Side-chain swaps in a minibinder for an acyl-CoA thioesterase

A phenylalanine on an exposed β-strand marked the binding site on this target, an acyl-CoA thioesterase from Amycolatopsis. Beside the strand lay a helix bearing nonpolar and acidic side chains. Every structure and outcome described here was computed, and none was measured.

Target sequence: MPEPFVRNIPTRWTDFDANRHANNAVYLTYLEHLRDSFFIQAGIRRDSTVLASANLTFITAIPLDVTEVRGSLACVRVGRSSITTTEILAADGAPAMEATSVSVYVDEHGRPAPVPDHVRRQLDAYRIPVSTGEEHL

Starting minibinder, 76 residues: SRPRRLLAVVEVQFEASPDPAKRREEIEDVIKRIIAKQLPDPAAGRQLVTIRVRSLAPANGYVLLTVFIEIDEEEQ

Folding the sequences together gives this model.
């Protein structure tokens, strides 16, 4: 049975601006932390992926009194060179951001490379059951 | 799908580390800086943003990075 990847990400006082909320750049930093932790847990070196695209839904602000953000991530698809994940950042038990990210597996020169079979097998442990795109037509 | 507005296309060229780990960090940091400058305040309500990134690493250690940022328009 696949299970989601979960991490608690501590906030820092520098995450918050004069408006008493985490600034917009910090959401990206939390997402990066979540993805990097996932890739490391799945046996992927940190320098073997780069972000190619993301769909981001900014749902609500993260107030300055929040001391940790709960990140959850699921792997939706593993293509030839790409890894598609969905992410949720939650504050005070409510979603603050949802994302769909596409990362590309890269060689030592930063060029796209096929996801190795052993990495693909490790990623399968985190894959959620999803309908194919055809069912959404 | 919802109507989209192109918020920005930002192209940056920079000399990056020959070390793969440092180069990756440099690219990711530039992407985050570009995106942060284009995004509205998170307290402004629900917003849907699409980001696409293209990077080309010439053999001479330069990176050409293009970031496309679109926002989905919400009807009032």
């Amino acid at each position: 049975m696949p299970e989601p990847f979960v991490r608690n990400i501590p906030t820092r006082w520098t995450d918050f601006d004069a408006n008493r909320h985490a600034n917009n750049a910090v959401y990206l930093t939390y997402l990066e932390h979540l993805r990097d932790s996932f890739f490391i847990q799945a046996g992927i070196r940190r320098d073997s992926t780069v972000l190619a695209s993301a769909n981001l839904t900014f749902i609500t602000a993260i107030p300055l009194d929040v001391t940790e953000v709960r990140g959850s991530l699921a792997c939706v698809r593993v293509g030839r060179s790409s890894i598609t994940t969905t992410e949720i950042l939650a504050a005070d038990g409510a979603p603050a951001m949802e994302a769909t990210s596409v990362s590309v597996y890269v060689d030592e020169h930063g060029r796209p490379a096929p996801v190795p079979d052993h990495v693909r097998r490790q990623l399968d442990a985190y894959r959620i059951p999803v309908s194919t795109g055809e069912e959404h037509l | 799908s919802r109507p989209r507005r192109l918020l920005a296309v930002v192209e940056v060229q920079f000399e990056a580390s020959p070390d793969p780990a440092k180069r990756r960090e440099e690219i990711e940091d530039v992407i985050k800086r570009i995106i942060a400058k284009q995004l509205p305040d998170p307290a402004a309500g629900r917003q849907l943003v699409t980001i696409r990134v293209r990077s080309l690493a010439p053999a001479n250690g330069y990176v050409l990075l293009t970031v496309f940022i679109e926002i989905d328009e919400e009807e009032q």

In the starting model, binder Q47, V49, I51 and V53, on strand 2, paired backbone to backbone with target F58 (that phenylalanine), L56, A54 and A52. Binder helix 1 lay against the target helix. Each design was made from the best one so far, called the baseline, and compared with it.

Design 1. Our model suggested that R24Y/V49L hindered recognition of the target. On helix 1, binder R24 had formed a salt bridge with target D36 and hydrogen bonds to the backbone of target R46 and T49; tyrosine merely rested against the latter residues. Binder L49 kept its strand pairing but shifted its packing from target F58 to L56. Either swap could have been responsible.

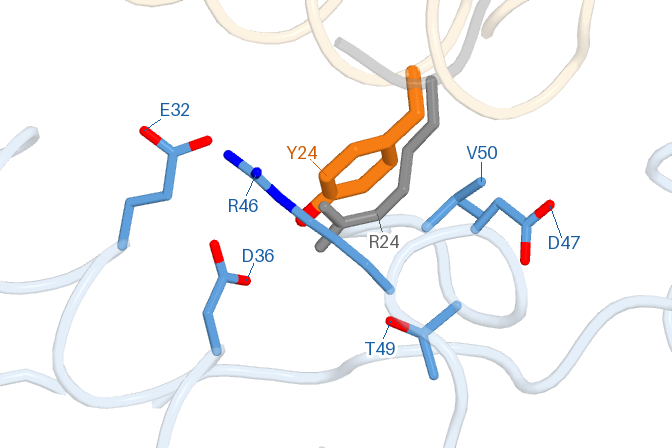
R24Y, with the old side chain gray, the new one orange, and target residues including D36, R46 and T49 blue. Throughout, dashed lines are the polar contacts of just the one model drawn; the text counts only contacts that most of the models share.

Design 2. The E28I/A43L variant was predicted to be a better binder than the baseline. On helix 1, binder E28 had sat near the like-charged target E32. Isoleucine packed against that residue, plausibly relieving repulsion, although a hydrogen bond to the target L51 backbone was lost. In the loop after the helix, binder A43 had touched target H21, whereas the larger leucine reached F58 and T60 and probably buried more nonpolar surface. Their contributions were not separated, and both swaps were carried forward.

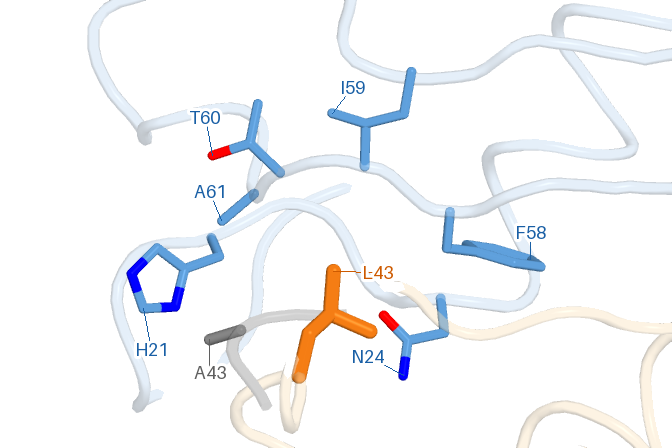
A43L beside target H21, F58 and T60.

Design 3. Following D41L/I51V, the modelled complex showed impaired binding. Leucine at binder loop position 41 removed a negative charge near target D17 but gave up a hydrogen bond to N19. Binder V51 stayed paired with target A54 yet, being a carbon smaller, lost isoleucine's packing against A54 and L56.

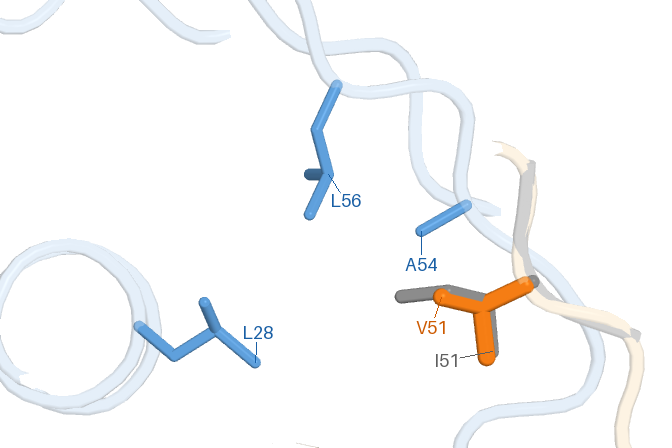
I51V beside target L28, A54 and L56.

Design 4. For L43R/T50N, the model indicated greatly impaired binding to the target. The binder adopted a different pose, without the packing of its L43 against target F58 and T60 or the hydrogen bond from its T50 to target N55. A charged side chain may have been ill suited to the surface that leucine had covered.

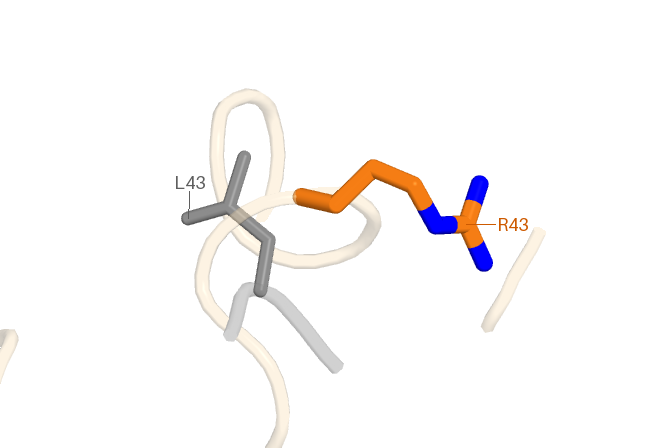
L43R, with the old binder laid onto the new pose and no target residue near enough to draw.

Design 5. Our model suggested that L43R/R46I severely hindered recognition. Binder R43 again found no stable partner, and I46, in the same loop, only grazed target F58, where arginine had lain against I59. The recurrence of L43R cast suspicion on it, although it was never tried alone.

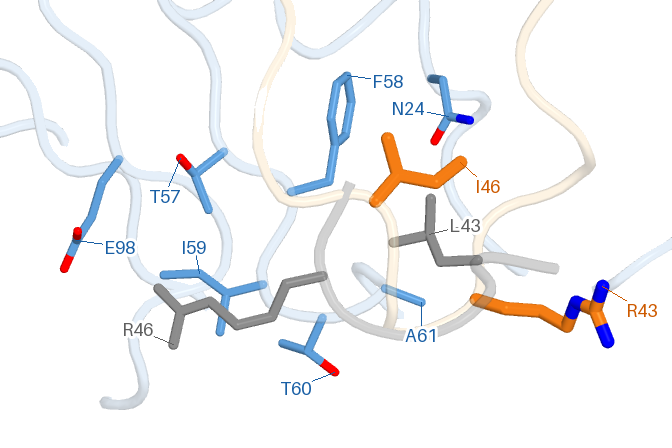
L43R/R46I beside target F58, I59 and T60.

Design 6. The R24K/E25D variant was computed to be about as good a binder as the baseline, and was not kept. Binder K24 retained the salt bridge to target D36 but not the one arginine now made to E32. Binder D25 gained a bridge to target R46 while approaching the acidic E32, so electrostatic gains and losses may have cancelled.

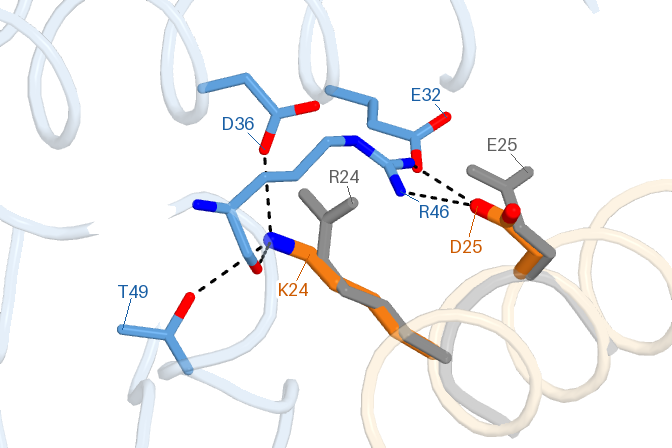
R24K/E25D beside target E32, D36, R46 and T49.

Design 7. Following P18D/Q47V, the complex showed improved predicted binding. Binder position 18 had no lasting target contact before or after. Binder V47 kept the backbone bond to target F58 without glutamine's packing, and binder L48 and T50 lost contacts with target T57 and N55. The contacts did not explain the gain, though valine's preference for β-strands may have helped. Both swaps entered the baseline.

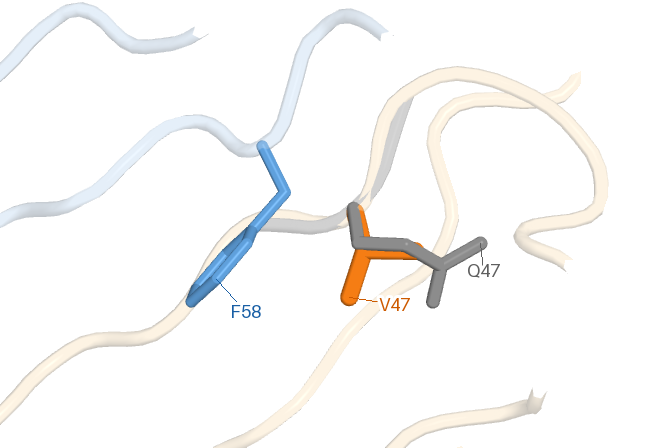
Q47V beside target F58.

Design 8. Model output for I35M/R52L pointed to greatly impaired binding. On helix 1, binder I35 had nestled among target N24, L28 and F58, while R52, on strand 2, had touched target S53 and hydrogen-bonded to N55. Methionine is more flexible than isoleucine, and a leucine side chain cannot hydrogen-bond, but the variant could not be placed reliably, so its contacts remained unknown.

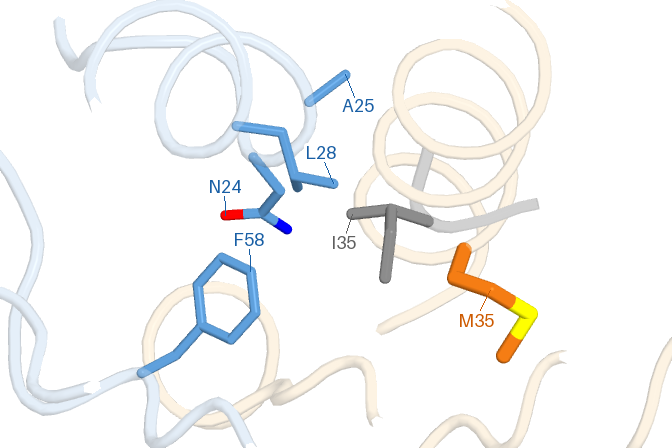
I35M, laid onto the earlier design's pose, beside target N24, A25, L28 and F58.

Design 9. Our model suggested that R24K/V67N strongly hindered recognition. Binder K24 still bridged to target D36, and position 67, on strand 3, had no steady contact with the target in either form. Because lysine had been tolerated in design 6, the polar asparagine may have disturbed the binder's own fold.

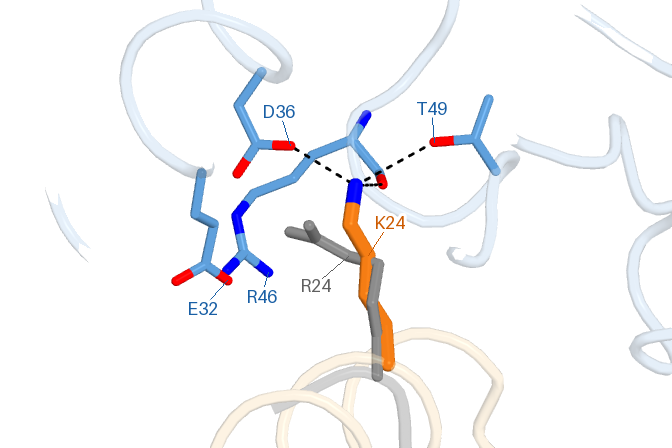
R24K beside target E32, D36, R46 and T49.

Design 10. The R24K/I35V variant was predicted to be a far worse binder than the baseline. The pose changed, and neither new residue held on to the target. Together with design 8, this suggested that the patch around target L28 and F58 suited the particular size and shape of isoleucine.

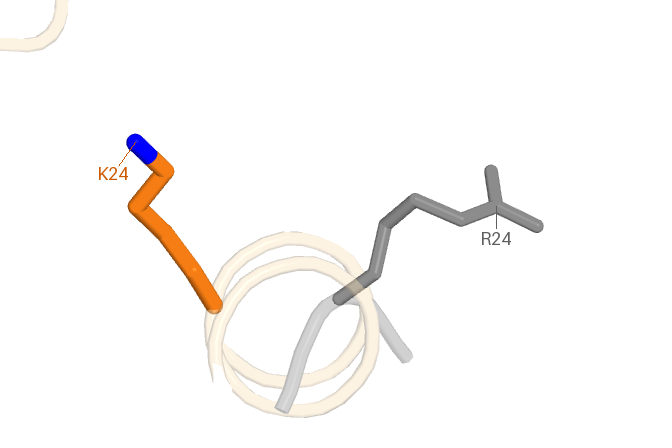
R24K, with the old binder overlaid on the new pose and no target residue within drawing range.

Design 11. Following R24Q/P40L, the modelled complex showed impaired binding. Neutral binder Q24 exchanged the salt bridges to target E32 and D36 for packing against V50 and a hydrogen bond to the L51 backbone. In the binder loop, P40 had made a backbone hydrogen bond to target N24, which leucine hardly reached. Proline's rigidity may have positioned that bond.

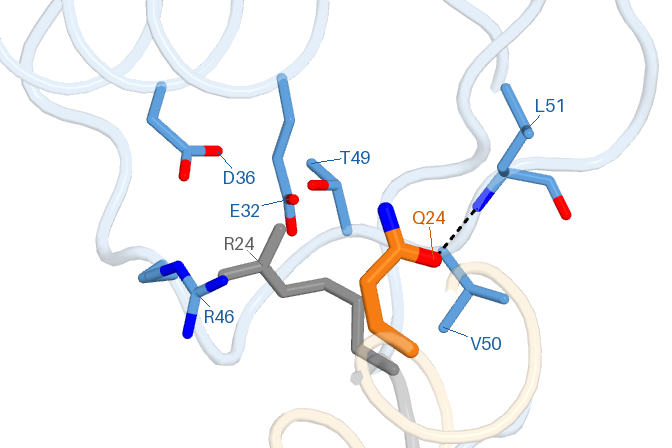
R24Q beside target E32, D36, V50 and L51.

Design 12. For A21D/V47F, the model indicated essentially unaltered binding, and the baseline stood. On helix 1, binder D21 formed a salt bridge with target R46 but lay near the like-charged D47. Binder F47 kept the backbone bond to target F58, and its ring added no packing.

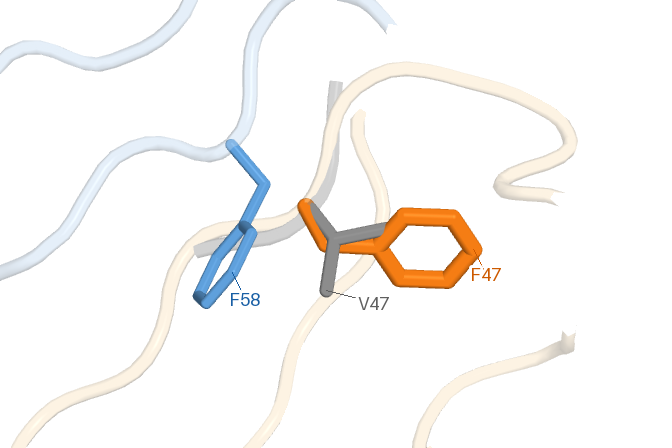
V47F beside target F58.

Design 13. Our model suggested that R52K/V53P severely hindered recognition. The binder moved to another pose, losing the contacts of its R52 with target S53 and N55, and of its V53 with target L51 and A52. Proline lacks a backbone amide hydrogen and could well have broken the strand pairing with target A52, although lysine's share was unknown.

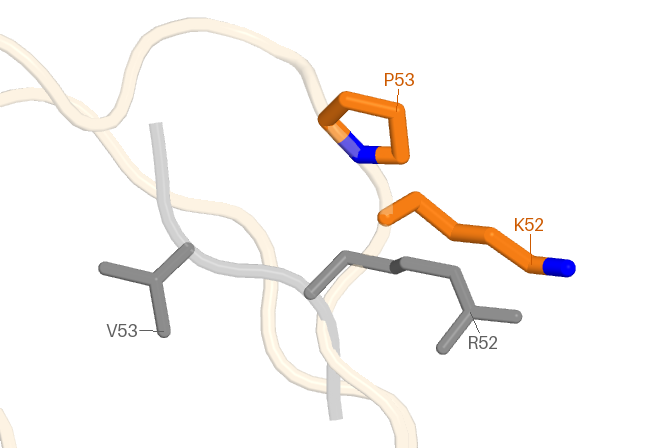
R52K/V53P, with the old binder laid onto the new pose and no target residue close enough to show.

Design 14. The R24P/G45Y variant was computed to bind about as well as the baseline, and was set aside. Binder P24 lost the salt bridges and leaned on target D47 and V50, while loop residue Y45, like glycine, only brushed target F58. Arginine's charge pairing thus appeared dispensable in this combination.

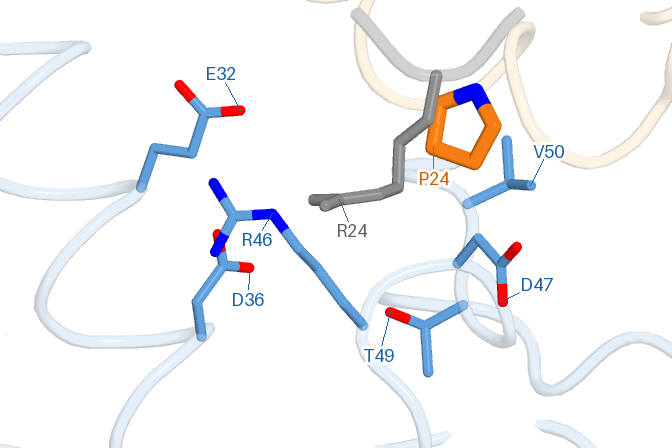
R24P beside target E32, D36, D47 and V50.

Design 15. Following P40Q/I51T, the complex showed greatly impaired predicted binding. In an altered pose, binder Q40 bonded to the backbone of target D47, and the bond to N24 was gone. Binder T51 lost both pairing and packing. Small, polar threonine was probably a poor match for target A54 and L56, though removing the proline may also have mattered.

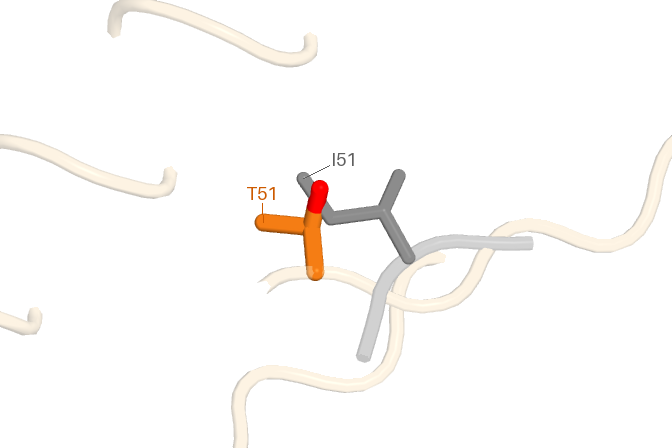
I51T, with the old binder superimposed on the new pose and no target residue near enough to draw.

Design 16. Model output for R24E/L48I showed roughly unaltered binding, and neither swap was retained. With its charge reversed, binder E24 found a new salt-bridge partner in target R35 and also contacted V50 and the L51 backbone. This region of mixed charge could apparently accommodate either sign. Binder I48, like leucine, only skimmed the target strand.

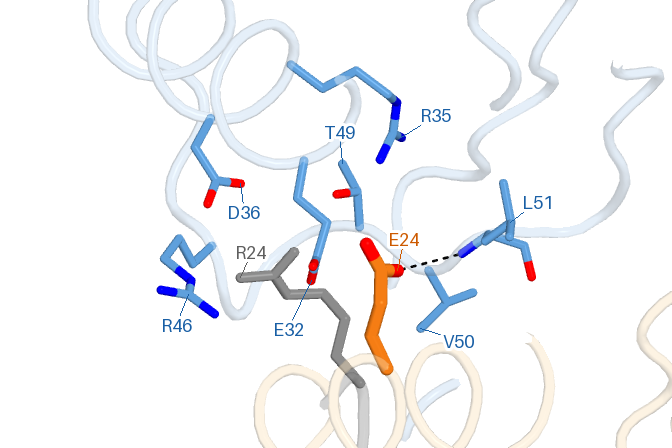
R24E beside target E32, R35, D36, V50 and L51.

Design 17. Our model suggested that L43D/V47Q strongly hindered recognition. Binder D43 gave up the packing against target F58 and T60 and scarcely reached H21 and A61. Binder Q47 kept its backbone pairing but undid a swap from design 7, so it could not be cleared. Charges of either sign at binder position 43 had now accompanied large losses.

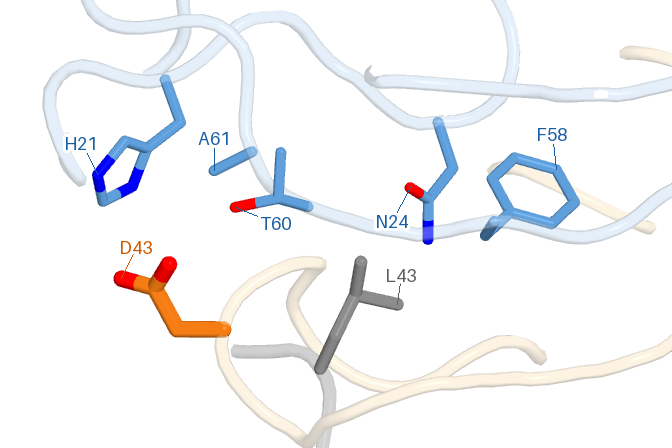
L43D beside target H21, F58, T60 and A61.

Design 18. The P20I/I51V variant was predicted to be a far worse binder than the baseline. Binder P20, early in helix 1, had made only glancing contact with target D47 and E108. The pose changed, and neither new residue engaged the target. Shortening binder I51 was again a plausible cause, as was a disturbance at the start of the helix.

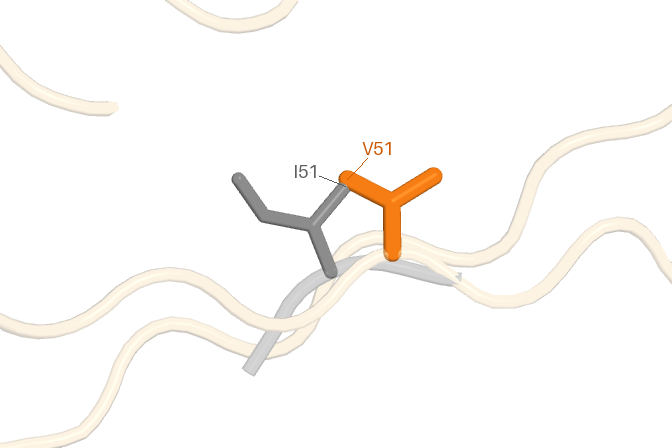
I51V, with the old binder laid onto the new pose and no target residue within drawing range.

Design 19. Following R24Y/A36M, the modelled complex showed greatly impaired binding. Binder Y24 traded the salt bridges for packing against target V50, and M36, further along helix 1, only grazed target N23 and A25. Binder V49, I51 and R52 also lost packing contacts, suggesting that added bulk on the helix had unsettled the strand.

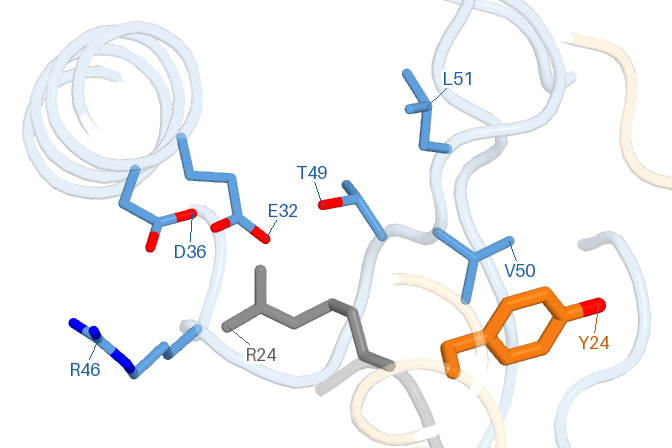
R24Y beside target E32, D36 and V50.

The best overall was design 7, which carried P18D/E28I/A43L/Q47V. It was predicted to bind far better than the starting minibinder, and its interface was modelled with confidence.

Final sequence: SRPRRLLAVVEVQFEASDDPAKRREEIIDVIKRIIAKQLPDPLAGRVLVTIRVRSLAPANGYVLLTVFIEIDEEEQ

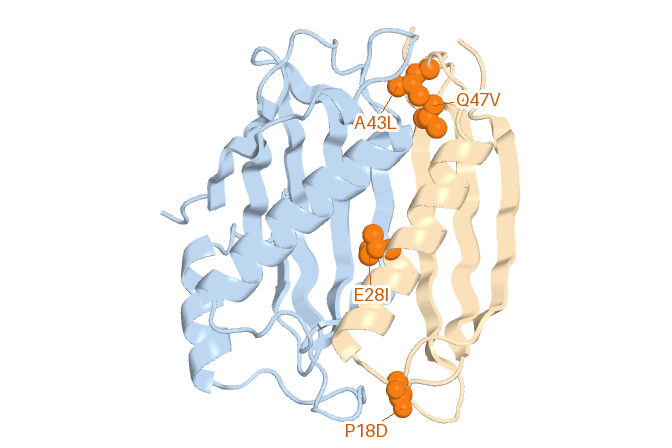
The whole final complex, with the target pale blue, the binder pale orange, and the side chains changed by P18D/E28I/A43L/Q47V as orange spheres.

The predictions favored a binder that extended the target's sheet, with binder positions 47, 49, 51 and 53 paired to target F58, L56, A54 and A52. They also favored nonpolar side chains around that pairing: binder I51 against target A54 and L56, binder I35 and L43 around target F58, and isoleucine in place of glutamate at binder position 28, facing target E32. Binder P40, D41 and R52 supplied hydrogen bonds. Position 47 accepted valine or phenylalanine, and position 24 accepted arginine, lysine, glutamate or proline in at least some combinations, whereas designs with tyrosine or glutamine there fared worse.

Because swaps always came in pairs, preferences at single positions remained inferences. With that caution, the predictions argued against a charge at binder position 43, a smaller residue at 51, replacement of I35 or P40, proline in the pairing strand, and a polar residue in place of V67.